Designing a minibinder against an immunity protein 30 domain

A protein surface that mixes charged side chains with greasy ones poses an awkward chemical problem. Charges give up water when a partner covers them and usually need polar company in return, while nonpolar groups need a close fit. The target here, an Immunity protein 30 domain-containing protein from Bacillota, has such a surface, with glutamates and lysines lying among aromatic rings on its helices and loops.

The target sequence is: MEEYEYLENLNSEELAKIIDQMLDFEETTKALMILEEKDSQKALELGKDIIKNNKGDDYLQATVWNVFFFDNQKDMIDVIDKRKEEIGKILLDEIIIDLTKNKVAISKDFLEKLRRTYAAIDNKMNMRCKYEEFLEYGENEK

The starting design is a helical minibinder of 64 residues: MTEEEMEEALEEGEEYLASGRYSEAAEILIELIDELRNDGGSDPKFRKAVANYHLARAREDLQQ

Computed backbone of the complex, before any changes:
């Protein structure tokens, strides 16, 4: 709030540096959202890098996914599809919610990647996605 | 929800978060998130609500 008001006075390069340093969750996410308003392409580039390279924690990655997914669906799906490292529980939950709600067409290979990731999660407590609904949608859209 | 109701919910969630009342922040923010997701996720309020929700959940986990 007031604690992070200084971010509004920073230029795009200064904001990008804070995002790259990733020292604090709240500072990083606020800097990314401000940068998105000032230079949306640079913000998207940094957001994709965070998810592609498994930067930060699972909560940060889930936040970044939701900041960019609605306006950049193909880019964000491609980043997840090409990511080799396992997708965390919190990020996966948001991915499935968003794909289901937006009825996004996905490939068979991508659907299978998400199935394997979901099956690998040991403790599914507190996940909010409607996984069975997602499977019905994904399979029927082919 | 009206625009004013959404702004009030976002402000209330921020106040809970600032007060360390993370479960309460998460509860009010998740309702706002679900509402805004139905209207399209590009609304700035959606992004703020999502960021604050995940921050609340992350801080709650640290308390455990």

All the structures and binding effects that follow are computed, not measured. Each trial makes one mutation in the binder and compares it with the parent sequence, the best design so far. A mutation is carried forward only if it improves on that parent.

Does binding rise after D34S? No, it is predicted to stay about flat. The binder's D34, on its second helix, forms a salt bridge with the target's R128, whereas serine finds no lasting partner. The bridge appears dispensable, perhaps because water competes well for both charges.

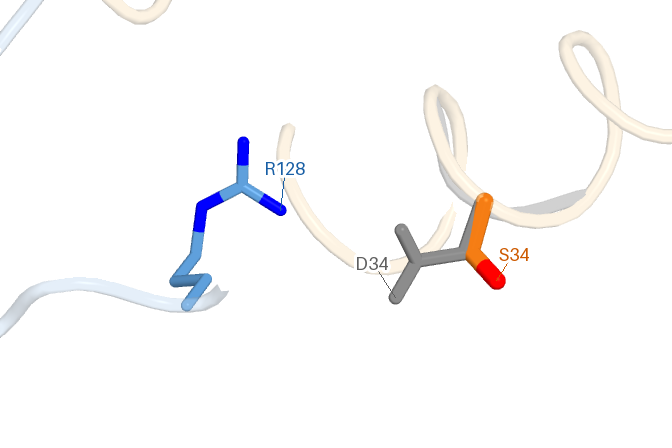
D34S near the target's R128, with the old side chain in gray, the new one in orange and target residues in blue. Each close-up shows one of several predicted models, with close polar atoms joined by dashes; the description keeps to bonds found in a majority of the models.

How does R37K alter the way the binder recognises the target? Predicted recognition worsens sharply. R37, also on the second helix, forms salt bridges with the target's E94 and D98 and rests against I97, close to the like charge of R128. Lysine keeps all of this. Elsewhere, the binder's F46 gains contact with target F70, and its D61 stops packing on target Y59. These changes do not explain so large a drop, though arginine's broad, flat tip may suit the acids better than lysine's compact amine.

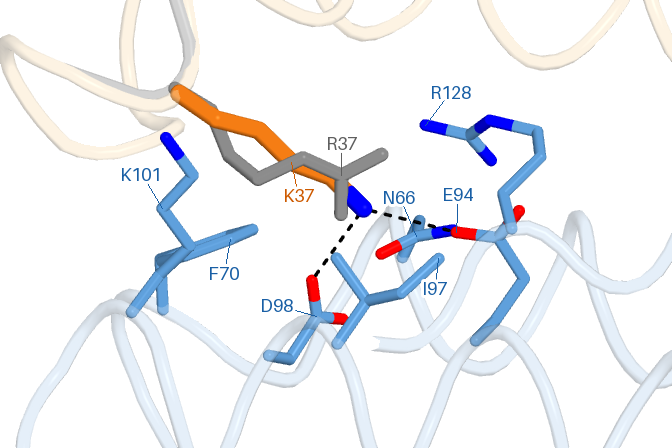
R37K with target residues including E94, I97, D98 and R128.

Weaker or stronger: the binder with R37G? Weaker, in the prediction. Glycine gives up the salt bridges and the packing on target I97, and only grazes target K101, which also loses its hydrogen bond from the binder's N38. Glycine tends to loosen helices as well. Yet it costs less than lysine, so positive charge alone cannot account for arginine's value.

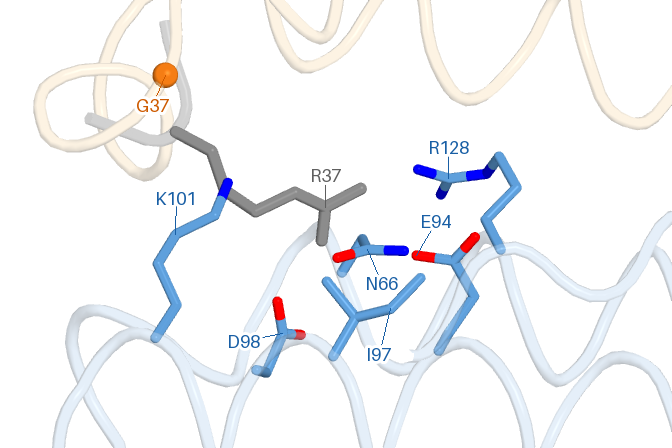
R37G with target residues including E94, I97, D98 and K101.

Does I30D increase binding? No, the computed result is much the same. On the second helix, I30 leans against the target's R128, and aspartate replaces that contact with a salt bridge. The binder's D34 loses its own bridge to R128, while its Y53 and F46 pick up packing on target R128 and F70, respectively. The arginine seems simply to trade one acidic partner for another.

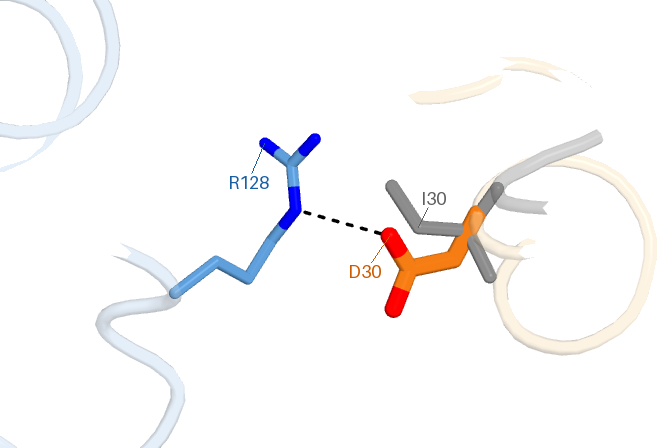
I30D beside the target's R128.

What does V50W do to recognition? It is predicted to become far worse. V50 sits on the binder's third helix, against the target's N66. With tryptophan there, the complex cannot be modelled with confidence, so its new contacts are unknown. A plausible reading is that the double ring is too large for the space between the helices.

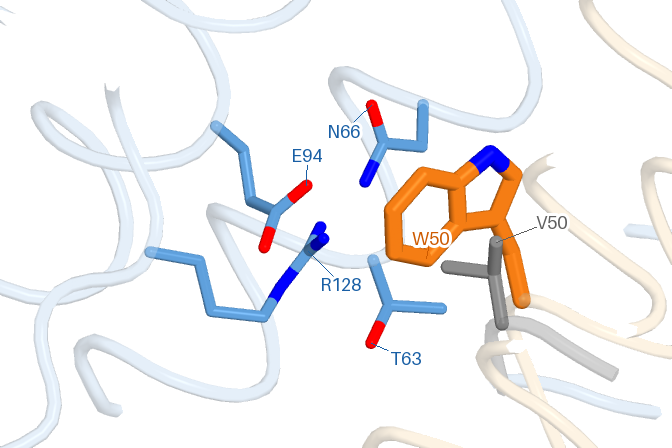
V50W with the target's T63, N66, E94 and R128.

Is the binder weaker or stronger with N38E? Neither, by prediction. N38, in the loop after the second helix, hydrogen bonds to the target's K101, and glutamate turns this into a salt bridge. The extra attraction may be offset by the cost of pulling water away from a charged group.

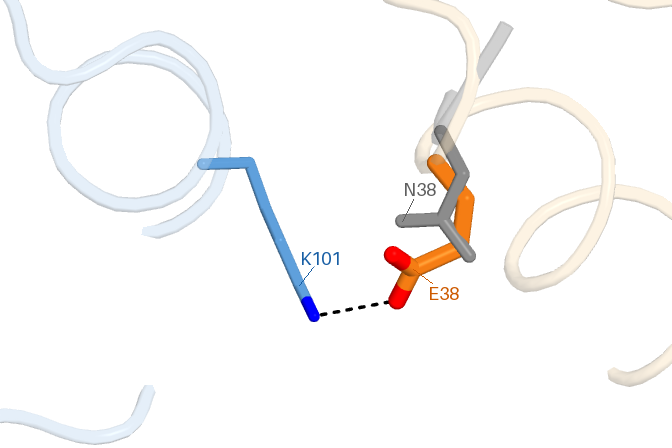
N38E beside the target's K101.

Does binding go up with R47Y? No, it is predicted to fall steeply. R47, on the third helix, lays its long stem on the target's M33 and V67 and pairs its charged tip with E36 and D71. The tyrosine variant has no reliable modelled position on the target. A rigid, uncharged ring probably cannot serve both the greasy patch and the acids around it.

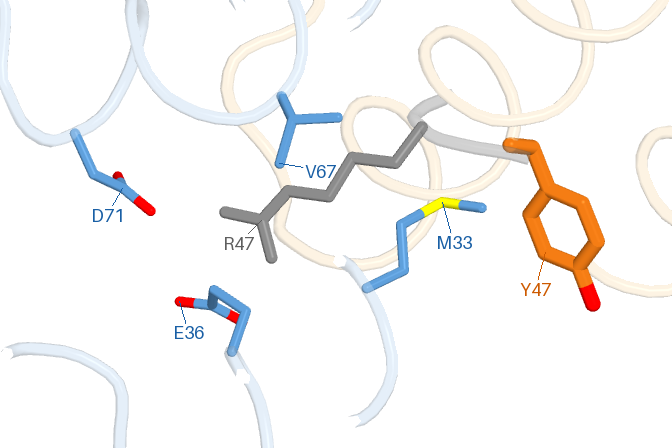
R47Y laid onto the earlier design's pose, with the target's M33, E36, V67 and D71.

How does R59S affect recognition? Predicted recognition is essentially unchanged. The binder's R59, late in the third helix, forms a salt bridge with the target's E26, while serine makes no persistent contact. As with D34S, an ion pair disappears at little apparent cost.

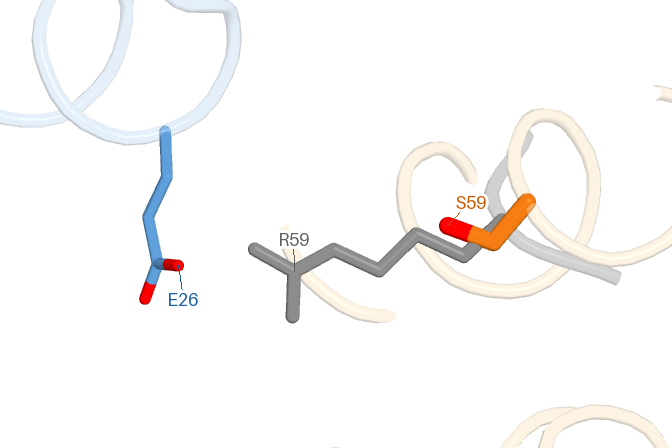
R59S near the target's E26.

Weaker or stronger: the binder with G41F? Weaker, as modelled. G41 lies in the loop joining the second and third helices and only brushes the target's F70. Phenylalanine packs against F70 and N102, but the added contact brings no benefit. A nonpolar ring may be a poor match for the polar groups nearby.

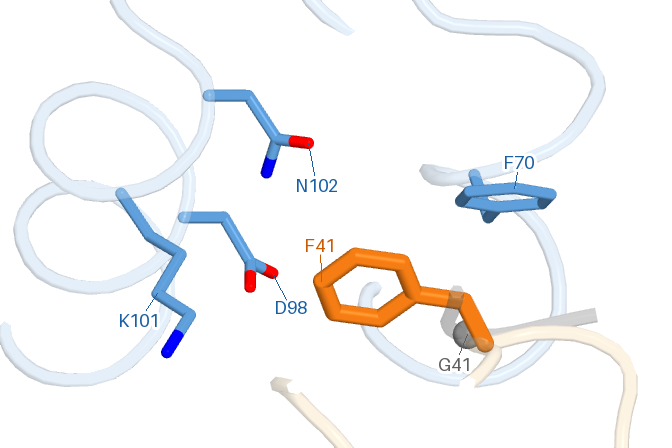
G41F with the target's F70, D98, K101 and N102.

Does A58F raise binding? No, predicted binding stays about level. A58, on the third helix, touches the target's Y59. Phenylalanine keeps that contact and reaches target D57, while the binder's S42 gains a hydrogen bond to target D71. There seems to be room for a ring here, but little reward.

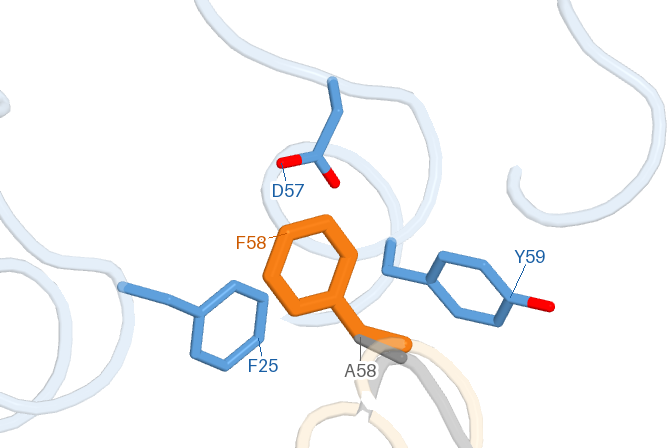
A58F with the target's F25, D57 and Y59.

How does L55I change recognition? It worsens in the prediction. Leucine and isoleucine at this third-helix position both lie against the target's F25 and E26. The variant even adds a hydrogen bond from binder H54 to target T63, and packing from binder A58 to target F25. The contacts do not explain the decline.

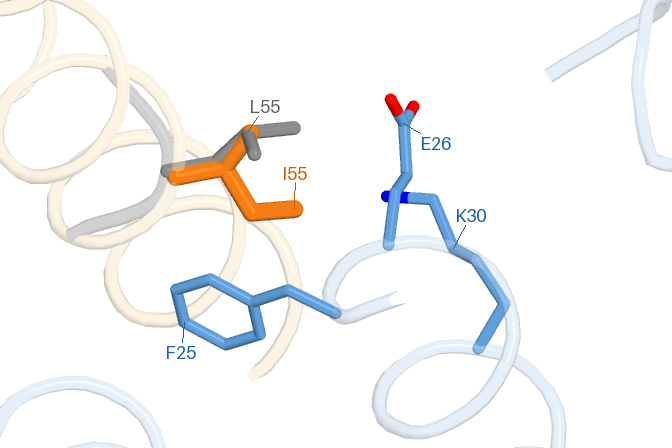
L55I with the target's F25, E26 and K30.

Is the binder weaker or stronger with D61A? Neither, according to the calculation. D61, near the end of the third helix, packs on the target's Y59 and hydrogen bonds to it, whereas alanine hardly reaches it. Other binder residues also surround that tyrosine, which may make this contact expendable.

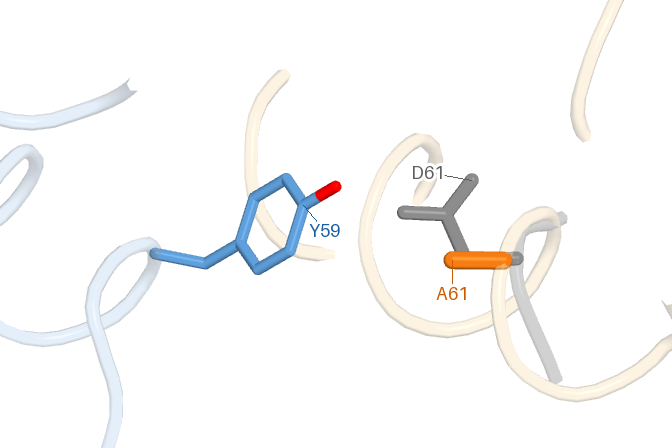
D61A beside the target's Y59.

Does binding rise after G41L? No, it is predicted to fall. Leucine reaches from the loop to the target's F70, which glycine scarcely meets. As with phenylalanine, nonpolar contact alone seems too little to repay the loss of a small, flexible residue.

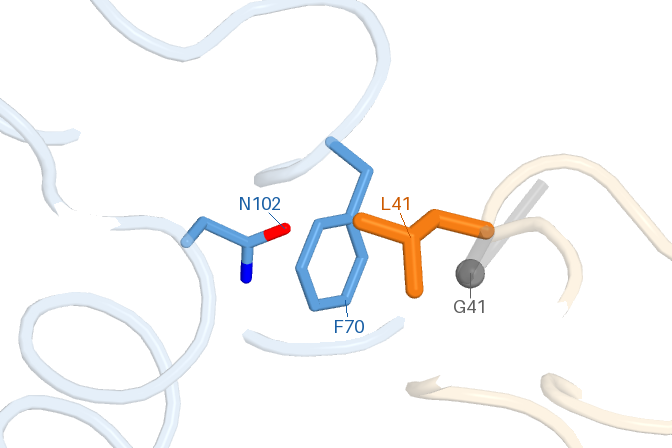
G41L with the target's F70 and N102.

How does G41Q alter recognition? Predicted recognition improves. Glutamine also packs on the target's F70, but its amide adds a hydrogen bond to target D98. The binder's S42 and H54 gain hydrogen bonds to target D71 and N66, respectively. Set beside phenylalanine and leucine, this suggests that the position can take a longer side chain if its tip is polar. G41Q joins the parent sequence.

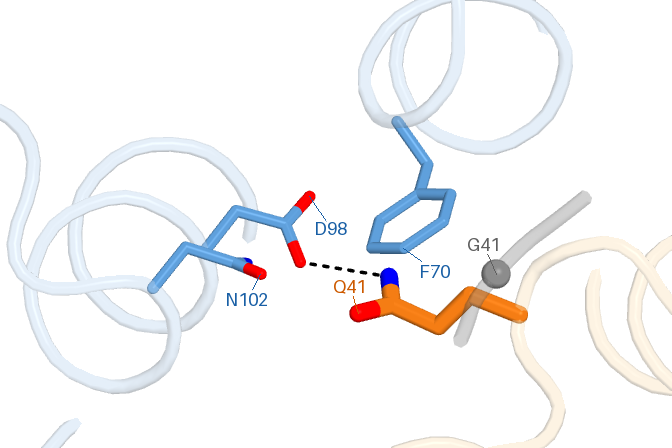
G41Q with the target's F70, D98 and N102.

Weaker or stronger: the binder with L55I, now alongside Q41? Stronger, as predicted against this parent. Leucine lies on the target's F25 and E26, while isoleucine lies on E26 and K30. The binder's R47 switches its salt bridge from target E36 to E37 and packs on M33 and E36. Meanwhile, binder Q41 and S42 lose their hydrogen bonds to target D98 and D71.

The same mutation hurt when the loop held glycine, so its value depends on the rest of the sequence. Perhaps the two changes together let the binder settle a little differently. L55I is carried forward with G41Q.

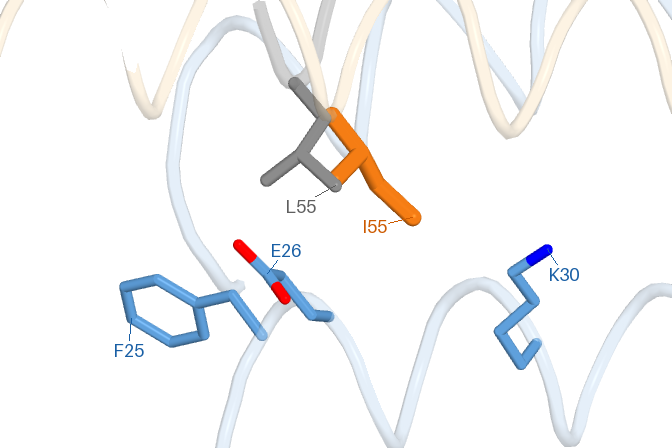
L55I with the target's F25, E26 and K30.

Does I30L increase binding? No, it stays about flat in the model. Leucine rests on the target's R128 just as isoleucine does. Together with I30D, this suggests that the position is tolerant of both shape and charge.

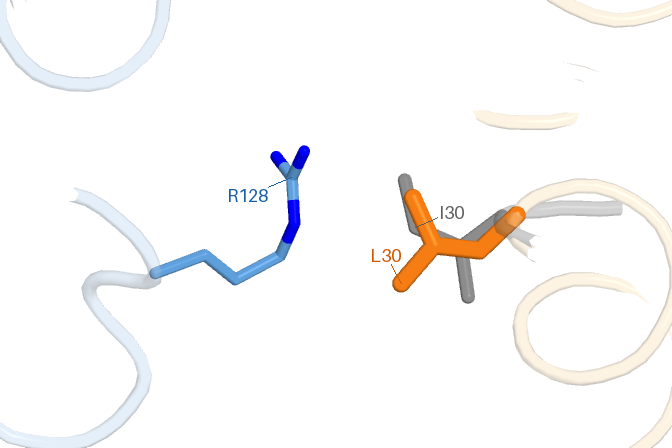
I30L beside the target's R128.

What does V50A do to recognition? It is predicted to worsen. In this parent, V50 packs on the target's T63 and N66, and alanine keeps only N66. The binder's R47 moves its salt bridge back from target E37 to E36, while binder I55 and R59 lose touch with target K30 and E3. Binder Q41 regains its bond to target D98 and S42 packs on target F70, without making up the difference. With tryptophan apparently too large and alanine too small, valine seems to fit this space.

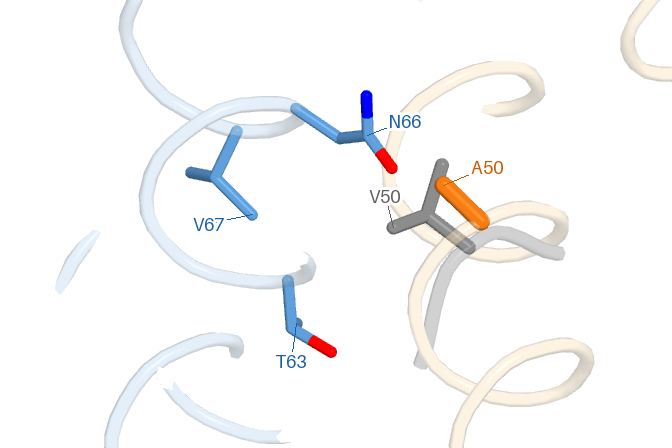
V50A with the target's T63, N66 and V67.

The best design overall carries G41Q and L55I. It is predicted to be far better than the start, with a confidently modelled interface: MTEEEMEEALEEGEEYLASGRYSEAAEILIELIDELRNDGQSDPKFRKAVANYHIARAREDLQQ

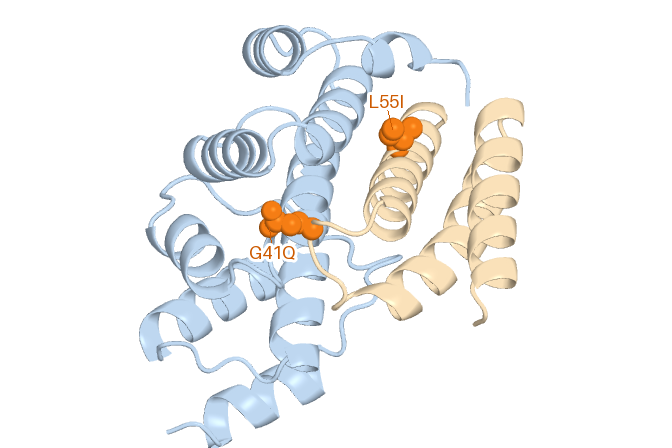
The final complex, with the target in pale blue, the binder in pale orange and the side chains that differ from the start as orange spheres.

So what does this target want from a binder? The predictions favor an interface carried by R37, R47 and V50. Arginine at 37 meets the target's E94 and D98, and even lysine is a poor substitute. Arginine at 47 covers target M33 and V67 while reaching nearby acids, a job tyrosine appears unable to do. Position 50 favors a modest nonpolar side chain against target T63 and N66, with more bulk than alanine and less than tryptophan. The binder's F46 and H54 also touch this helix, but were not varied.

At binder position 41, the predictions favor glutamine and argue against leucine or phenylalanine. Its exact partners are uncertain: in the final model it hydrogen bonds to the target's E36, S40 and N72 rather than D98. Isoleucine at 55 is favored only with that glutamine in place. Binder positions 30, 34, 38, 58, 59 and 61 tolerate the changes tried, so adding salt bridges or bulk there is expected to gain little.